# Tuning an antibody Fv against a Priestia koreensis acetyltransferase

The target was an N-acetyltransferase domain-containing protein from Priestia koreensis. Its site combined a helical face, a stretch near the N-terminus and an acidic loop.

Target sequence: MQSIHSSLDYFITTDQELFDQSFICDYLHNTSYWAKGRPYDVIQKSIHNSLSFGLFKGSPSNKKQVGFARLVTDQATFAYLADVFVVEVERGQGLGKWMVETVLTHPEISDIKRVMLVTNDAHDLYAQFGFTSLATPEKVMELKRQRP

Starting Fv: VH: DVQLQESGPSLVKPSQTLSLTCSVTGDSVTSRFWSWIRKFPGNRLEYMGYVSFFGFAVYNPSLKSRISITRDTSKNQYYLDLNSVTTEDTATYYCANERGYYWGQGTLVTVSA VL: DIVLTQSPATLSVTPGNSVSLSCRASQSVKRFLHWYQQKSHESPRLLIKYISTLHSGIPSRFSGSGSGTDFTLSINSVETEDFGMYFCQQGKDYLPTFGGGTKLEIK

Predicted structure:
């Protein structure tokens, strides 16, 4: 499934055959603050098992991947938005906002009652989409594993 | 209650730009996706495109370089511009919300010399 | 590129009889198949969403069925106000598309 930007030379797709896997792995492993050091095989498994979105400059026949997002989801009751990025040189054009809107309006996602995310620094972006802090954070529990 | 009303010219000459306005009442133009749909004389419907919450647009590929859908949040309106029209663009034009729950009454636009 | 093919193009029926209208998709649209009605001099109205869910205010004589690529709108005991155009629409892509329509007319 594909969405083409209305005025800029960019597109978004969920077709993982078009993804630049090494680009995504390199960014998450080396550049991201949240996934730094994540093994490449773990990254690839997470892409495959998620509803994943690639952001590309150009056309499907002449493309350069410049961003990524994924949803951990059953496409029915819940989704978790993870690994959202646009490469730094492509920022400032509204591409991040466009990608998040495209993700949240995916036909399988748009009627899901609960979409969650974690962010250190993008609260203002996500608030524009209606994300808020948890109303009852004490009801959310996690199991953190520190070691393999 | 949400209401939609189309306005604009009923006659446009070939090669000109068809420009229509949809006025939205009972809801904000920023709270939904808003669409343009047209019905040709042979009763065929065509989904032309929509504008999103943040003003991004999605267009029918058959119209791609000719169509623009925009909005003015201060007037609570959204717009259709269709460039380089021909007689094949003669149709009744509807504004609607993205889920098809609310429709304008439609406006007939004839393209002729 | 999802093409919706509706058949027949025209269906003539005597009021009181039941009819079925066909919509076939060129590829799976999963559950994202909707039905619209358009009477003469009126705007389209949503009848059925997600294959089989009646929209609010639509009479129970309308029903939808099918899956994947093959869908049916059924009207049990057609009434005189039911004559007009019927369109299927897919919502599987970011851009919805309509089928070519079926005209339901009095026999």
């Amino acid at each position: 499934m594909q969405s083409i930007h209305s005025s800029l030379d960019y597109f978004i797709t969920t077709d993982q055959e078009l993804f630049d896997q090494s680009f995504i792995c390199d960014y998450l492993h080396n550049t991201s603050y949240w996934a730094k050091g994540r093994p490449y095989d773990v990254i690839q498994k997470s892409i495959h098992n998620s509803l994943s979105f690639g952001l590309f400059k150009g056309s499907p026949s002449n493309k350069k991947q410049v961003g990524f997002a994924r949803l951990v989801t059953d496409q029915a009751t819940f989704a978790y938005l993870a690994d959202v990025f646009v490469v730094e040189v492509e920022r400032g054009q509204g591409l991040g906002k466009w990608m998040v809107e495209t993700v949240l309006t995916h036909p399988e996602i748009s009627d899901i009652k609960r979409v969650m995310l974690v962010t250190n620094d993008a609260h203002d972006l996500y608030a524009q989409f209606g994300f808020t802090s948890l109303a009852t954070p004490e009801k959310v529990m996690e199991l953190k594993r520190q070691r393999p | 209650d949400v209401q939609l009303q189309e306005s604009g010219p009923s006659l446009v000459k070939p090669s000109q730009t068809l420009s229509l306005t949809c006025s939205v009442t009972g809801d904000s133009v920023t709270s939904r996706f808003w669409s343009w749909i047209r019905k040709f004389p042979g009763n065929r419907l065509e989904y032309m495109g929509y504008v999103s919450f943040f003003g991004f647009a999605v267009y029918n590929p058959s119209l791609k370089s000719r169509i623009s859908i925009t909005r003015d949040t201060s007037k609570n309106q959204y717009y259709l511009d269709l460039n380089s029209v021909t007689t094949e663009d003669t149709a009744t034009y509807y504004c609607a919300n993205e889920r098809g729950y609310y429709w304008g009454q439609g406006t007939l636009v004839t393209v002729s010399a | 590129d999802i093409v919706l093919t509706q058949s027949p193009a025209t269906l003539s029926v005597t009021p009181g009889n039941s009819v079925s209208l066909s919509c076939r998709a060129s590829q799976s649209v999963k559950r994202f198949l909707h039905w619209y009605q358009q009477k003469s001099h009126e705007s389209p109205r949503l009848l059925i969403k997600y294959i089989s869910t009646l929209h609010s205010g639509i009479p129970s004589r309308f029903s939808g069925s099918g899956s994947g690529t093959d869908f049916t709108l059924s009207i049990n005991s057609v009434e005189t106000e039911d004559f007009g155009m019927y369109f299927c629409q897919q919502g599987k892509d970011y851009l919805p598309t309509f089928g070519g329509g079926t005209k339901l007319e009095i026999k």

HC and LC mark the binder's heavy and light chains, each numbered sequentially, and unprefixed residues belong to the target. All structures and outcomes were computed, and none was checked by experiment.

## HC Met54 and Lys99, LC Glu93 and Phe94

The first mutant had methionine in place of HC Phe54, lysine in place of HC Arg99, glutamate in place of LC Asp93 and phenylalanine in place of LC Tyr94. HC Phe54 had lain against Lys97, Gln128 and Phe129, and HC Arg99 had paired with Asp111. LC Tyr94 had packed against the N-terminal residues and His106 while hydrogen-bonding to the Thr102 backbone.

With these engineered in, the target was predicted to find the Fv a far looser partner. No reliable pose emerged to explain why, although phenylalanine lacks tyrosine's hydrogen-bonding hydroxyl. The starting design remained the parent.

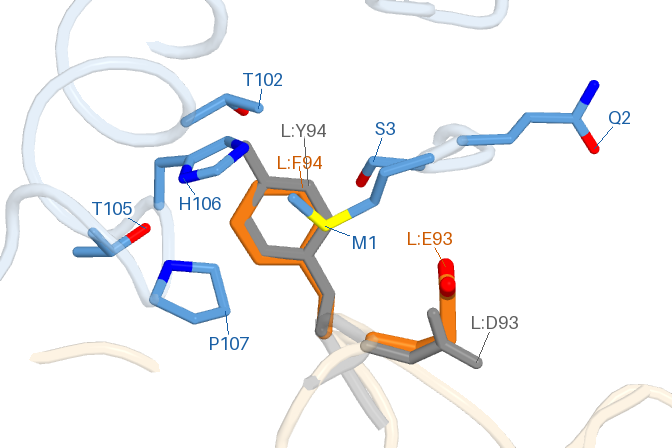
LC Phe94 and Glu93 near Met1, Thr102 and Pro107, with old side chains gray, new ones orange and target residues blue. In every panel, a dashed line is a polar contact in that particular model; the description keeps to bonds found in a majority of the models.

## HC His33 and Met54, LC Glu93

Next came histidine in place of HC Phe33, which had rested on Glu101 and Thr105, together with HC Met54 and LC Glu93 again.

Predicted binding was enhanced, and this mutant became the parent. HC Met54 kept the old ring's contacts and added packing and a backbone hydrogen bond with Glu101, perhaps because a flexible side chain let the loop settle against the helix. HC His33 only grazed its neighbours, and LC Glu93 stayed peripheral. No single substitution could be credited.

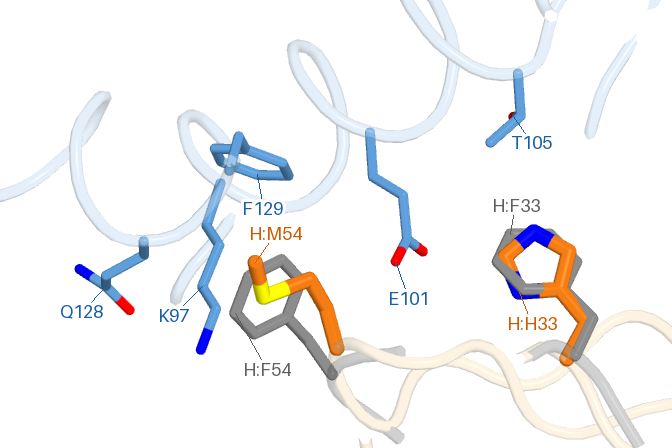
HC Met54 and His33 with Lys97, Glu101, Thr105 and Phe129.

## HC Glu52 and Tyr53, LC Glu50

This mutant put glutamate in place of both HC Ser52 and LC Tyr50, and tyrosine in place of HC Phe53. The first two had hydrogen-bonded to Glu101 and Asp111 respectively, and the third had leaned on Phe129.

Under these substitutions, modelled binding was far worse, and the parent stayed. The pose was uncertain, but setting carboxylates opposite two target carboxylates plausibly caused repulsion.

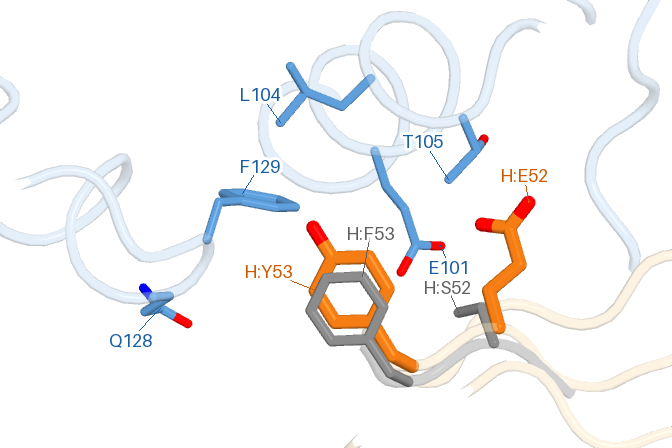
HC Tyr53 and Glu52, laid onto the parent's pose near Glu101 and Phe129.

## HC Ala53 and Lys99, LC Phe94

Alanine in place of HC Phe53, the neighbour of Phe129, accompanied HC Lys99 and LC Phe94, at the positions bonded to Asp111 and Thr102.

The target was expected to find this a looser partner, so it was dropped. HC Ala53 made a backbone hydrogen bond to Glu101, and HC Lys99 kept the salt bridge. LC Phe94 retained its packing but lost the Thr102 bond, a likely cost, though removing the HC Phe53 ring may also have mattered.

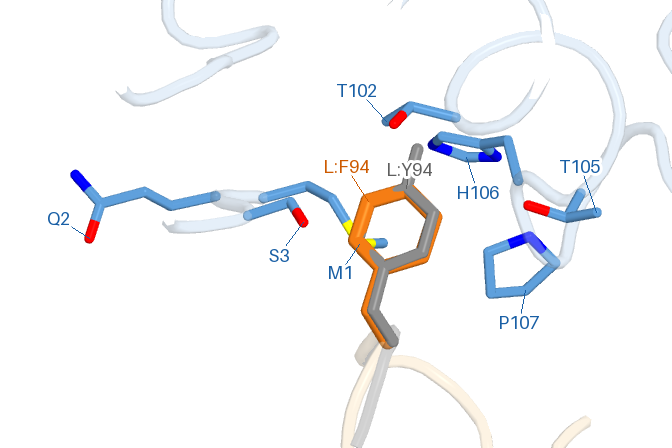
LC Phe94 among Met1, Ser3, Thr102 and His106.

## HC Met53, Trp98 and Lys99, LC Arg92

Here methionine stood in place of HC Phe53, tryptophan in place of HC Glu98, lysine in place of HC Arg99 and arginine in place of LC Lys92. HC Glu98 had made no lasting contact, and LC Lys92 had only brushed Met1 and Pro107.

This mutant showed enhanced computed binding and became the parent. HC Trp98 packed against Thr105, to which HC His33 gained a hydrogen bond. The HC Met53 backbone bonded to Glu101, HC Lys99 held Asp111, and LC Arg92 remained marginal. Trading an idle carboxylate near an acidic surface for a packing ring probably helped, but was not tested alone.

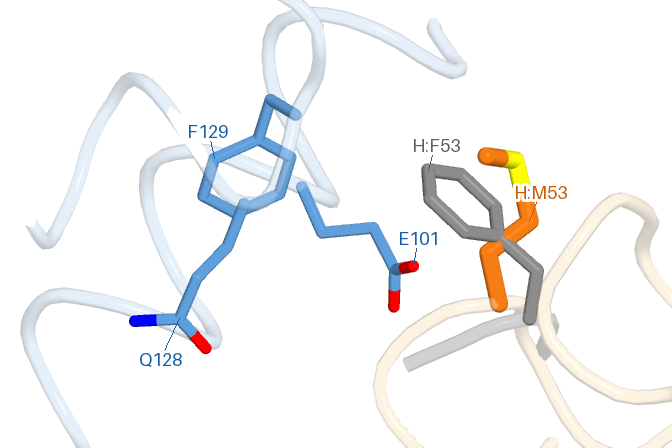
HC Met53 beside Glu101, Gln128 and Phe129.

## HC Tyr56 and Met59, LC Met32 and Thr50

Tyrosine went in place of HC Phe56, methionine in place of both HC Tyr59 and LC Phe32, and threonine in place of LC Tyr50. In order, those rings had met Lys97 and Trp98, Ser6, Pro107 and Glu108, and Asp111.

Under this set, predicted binding was far worse, and the parent was kept. With four aromatic contacts altered and no trustworthy pose, the cause could not be located.

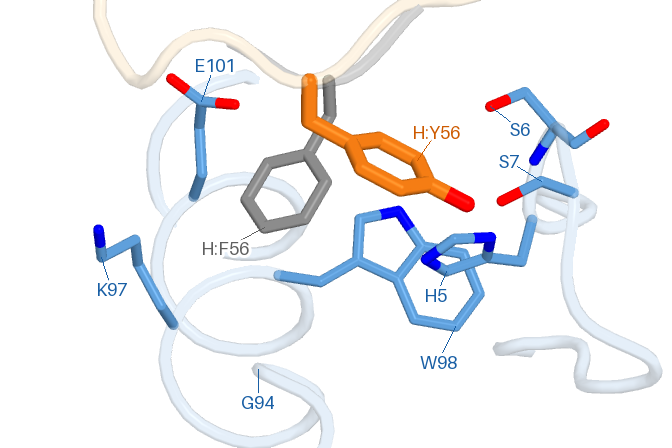
HC Tyr56, laid onto the parent's pose near Lys97 and Trp98.

## HC Tyr52 and Tyr56, LC Asn32 and Gly93

This mutant carried tyrosine in place of both HC Ser52 and HC Phe56, asparagine in place of LC Phe32 and glycine in place of LC Glu93. The HC pair had engaged Lys97, Trp98 and Glu101, while LC Phe32 had covered Pro107 and Glu108.

The Fv was modelled as a much looser partner and set aside. No convincing pose formed; crowding where the small serine had sat was one possible reason.

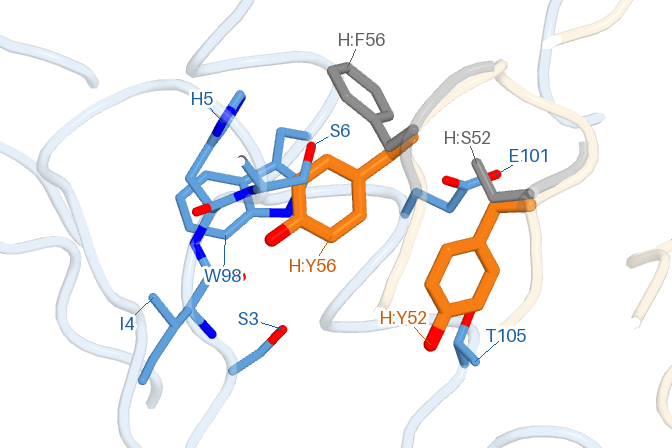
HC Tyr56 and Tyr52, laid onto the parent's pose near Trp98, Glu101 and Thr105.

## HC Leu56 and Ser59, LC Lys31 and Leu50

Leucine went in place of both HC Phe56 and LC Tyr50, serine in place of HC Tyr59 and lysine in place of LC Arg31. The arginine had paired with Glu108, and the rings had contacted Lys97, Trp98, Asp111 and Ser6.

The mutant's predicted binding was greatly diminished, leaving the parent in place. The Fv docked differently, with HC Leu56 on Glu101, Leu104, Thr105 and Phe129 and the other new residues disengaged. The original contacts may have jointly fixed its orientation.

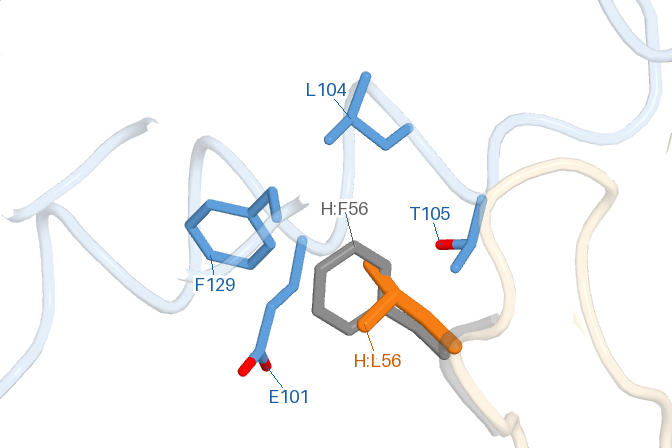
HC Leu56 near Glu101, Leu104 and Phe129, with the parent laid onto the new pose.

## HC Tyr52, LC Trp50 and Leu94

Tyrosine in place of HC Ser52 came with tryptophan in place of LC Tyr50 and leucine in place of LC Tyr94. The originals had hydrogen-bonded to Glu101, Asp111 and Thr102 respectively.

Under these substitutions, computed binding was far worse, and the parent stood. All those bonds disappeared, as did HC Met54's contact with Lys97. HC Tyr52 bonded to Thr102 instead, LC Trp50 merely lay against Asp111, and LC Leu94 no longer reached His106. The added packing apparently could not replace well-placed polar groups.

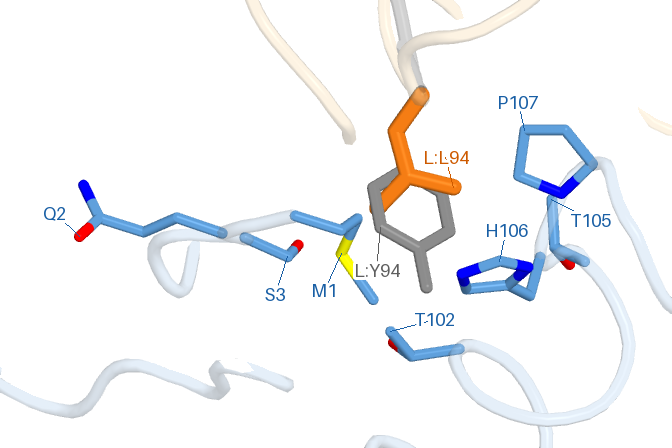
LC Leu94 with Met1, Ser3, Thr102 and Thr105.

## HC Ala53, LC Glu53 and Phe94

Alanine in place of HC Met53 and glutamate in place of LC Thr53 joined LC Phe94. The methionine's backbone had bonded to Glu101 and LC Tyr94 to Thr102, whereas the threonine had lacked a steady partner.

The target was predicted to find this Fv a far looser partner, and it was discarded. HC Ala53 lost contact and LC Glu53 made none. LC Phe94 packed broadly without bonding to Thr102, again suggesting that packing alone was insufficient.

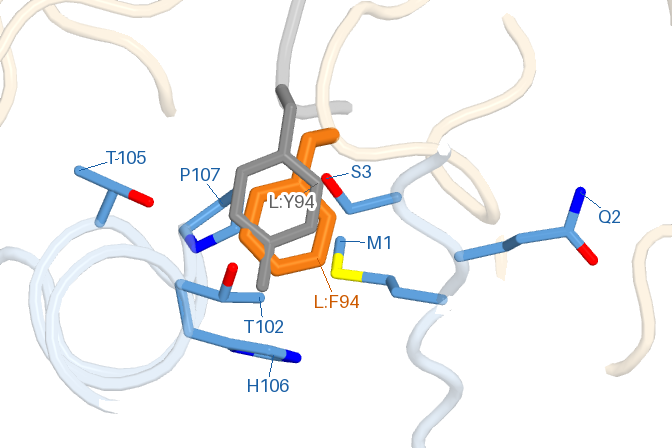
LC Phe94 beside Met1, Thr102, His106 and Pro107.

## HC Lys50, Glu54 and His56, LC Leu94

Lysine in place of HC Tyr50, glutamate in place of HC Met54 and histidine in place of HC Phe56 accompanied LC Leu94. HC Tyr50 had only skimmed Thr105, while HC Met54 and HC Phe56 had shared Lys97.

Expected binding of this mutant was sharply diminished, and the parent remained. No pose was dependable, though a carboxylate beside Glu101 and Phe129 was probably unfavorable.

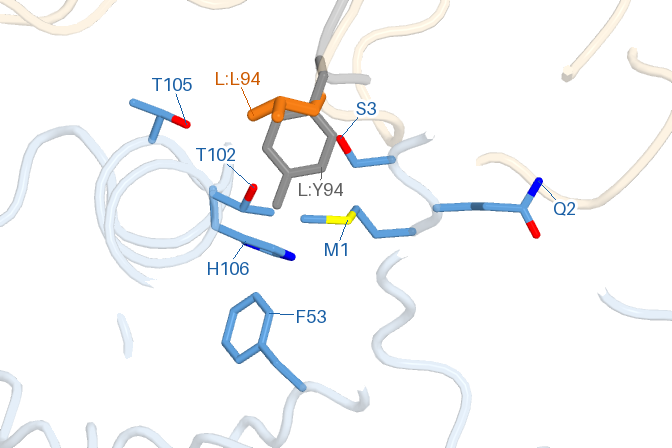
LC Leu94 with target Met1, Phe53, Thr102 and His106.

## HC Thr57, LC His32, Tyr92 and Phe94

Threonine in place of HC Ala57, histidine in place of LC Phe32 and tyrosine in place of LC Arg92 were combined with LC Phe94. The alanine and arginine had been fringe contacts, while LC Phe32 and LC Tyr94 had together covered His106 to Glu108.

Under this combination, modelled binding was much worse, so the parent stayed. Lacking a reliable pose, the contacts offered no explanation.

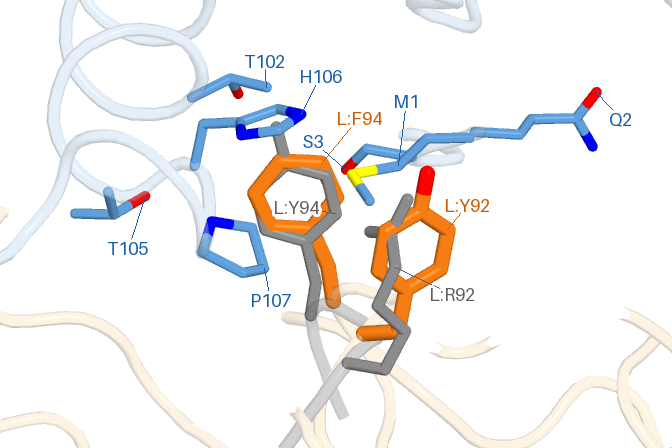
LC Phe94 and Tyr92 near Met1, Thr102 and Pro107.

## HC Tyr56, LC Leu91 and Phe94

Leucine in place of LC Gly91, which had just reached Pro107, came with HC Tyr56 and LC Phe94, at the positions facing Trp98 and Thr102.

With these built in, the Fv was computed to be a far looser partner and was not kept. Its pose was unresolved. Leucine may have crowded the loop, but both companion substitutions had also appeared in earlier losses.

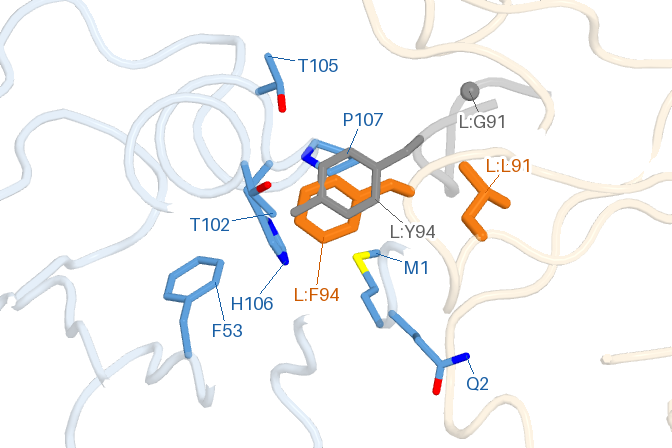
LC Phe94 and Leu91 near Thr102, His106 and Pro107.

## HC Glu54 and Ile56, LC Arg30 and His94

This mutant had glutamate in place of HC Met54, isoleucine in place of HC Phe56, arginine in place of LC Lys30 and histidine in place of LC Tyr94. The lysine had paired with Glu108, and the others had lined the helix from Lys97 to Thr105.

Predicted binding was greatly diminished, and the parent held. In a shifted pose, HC Glu54 almost left the surface, HC Ile56 moved toward Leu104, and LC His94 bonded to Ser3 and Thr105. LC Arg30 kept the salt bridge, but despite new packing elsewhere, the HC loop's bonds to Glu101 and the HC His33 bond vanished. Repulsion from Glu101 may have contributed.

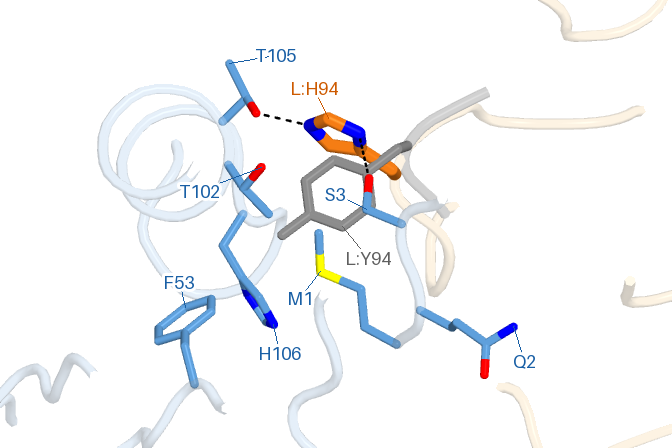
LC His94 with Met1, Ser3 and Thr105.

## HC Val57 and Val98, LC Arg93

Valine went in place of both HC Ala57 and HC Trp98, and arginine in place of LC Glu93. Only the tryptophan had made substantial contact, with Thr105.

Under these substitutions, expected binding was far worse, and the parent was retained. No credible pose emerged. Losing the indole was a plausible cause, though the peripheral changes could not be excluded.

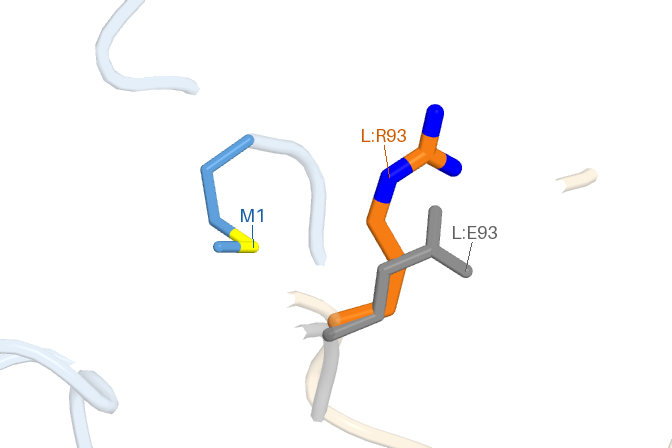
LC Arg93 beside Met1.

## The resulting Fv and what the target favored

The best design was the fifth mutant, carrying HC His33, Met53, Met54, Trp98 and Lys99 with LC Arg92 and Glu93. It was predicted to bind far better than the start, through a confidently modelled interface.

Final Fv: VH: DVQLQESGPSLVKPSQTLSLTCSVTGDSVTSRHWSWIRKFPGNRLEYMGYVSMMGFAVYNPSLKSRISITRDTSKNQYYLDLNSVTTEDTATYYCANWKGYYWGQGTLVTVSA VL: DIVLTQSPATLSVTPGNSVSLSCRASQSVKRFLHWYQQKSHESPRLLIKYISTLHSGIPSRFSGSGSGTDFTLSINSVETEDFGMYFCQQGREYLPTFGGGTKLEIK

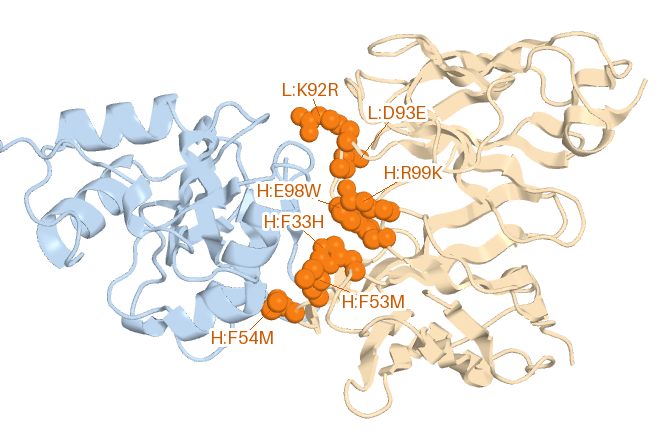
The whole final complex, with the target pale blue, the binder pale orange and side chains that differ from the start as orange spheres.

Because substitutions came in groups, each positional preference remained an inference. Along the helix, the predictions favored small, polar HC Ser52 and the adjacent backbone bonding to Glu101, flexible, hydrophobic HC Met54 against Lys97 and Phe129, and a plain phenyl ring, HC Phe56, against target Trp98. Thr105 was met by a hydrogen bond from HC His33 and the large ring of HC Trp98.

At the acidic loop, they favored basic residues, with LC Lys30 and LC Arg31 facing Glu108 and HC Lys99 facing Asp111, which arginine also reached. LC Phe32 covered Pro107, and LC Tyr50 supplied a hydrogen bond to Asp111. LC Tyr94 seemed to need both its ring and its hydroxyl.

Every mutant that replaced HC Ser52, HC Phe56, LC Tyr50 or LC Tyr94 fared worse in the predictions. They argued against new carboxylates facing Glu101 or Asp111, against bulk in place of HC Ser52, and against giving up a hydrogen bond for packing alone.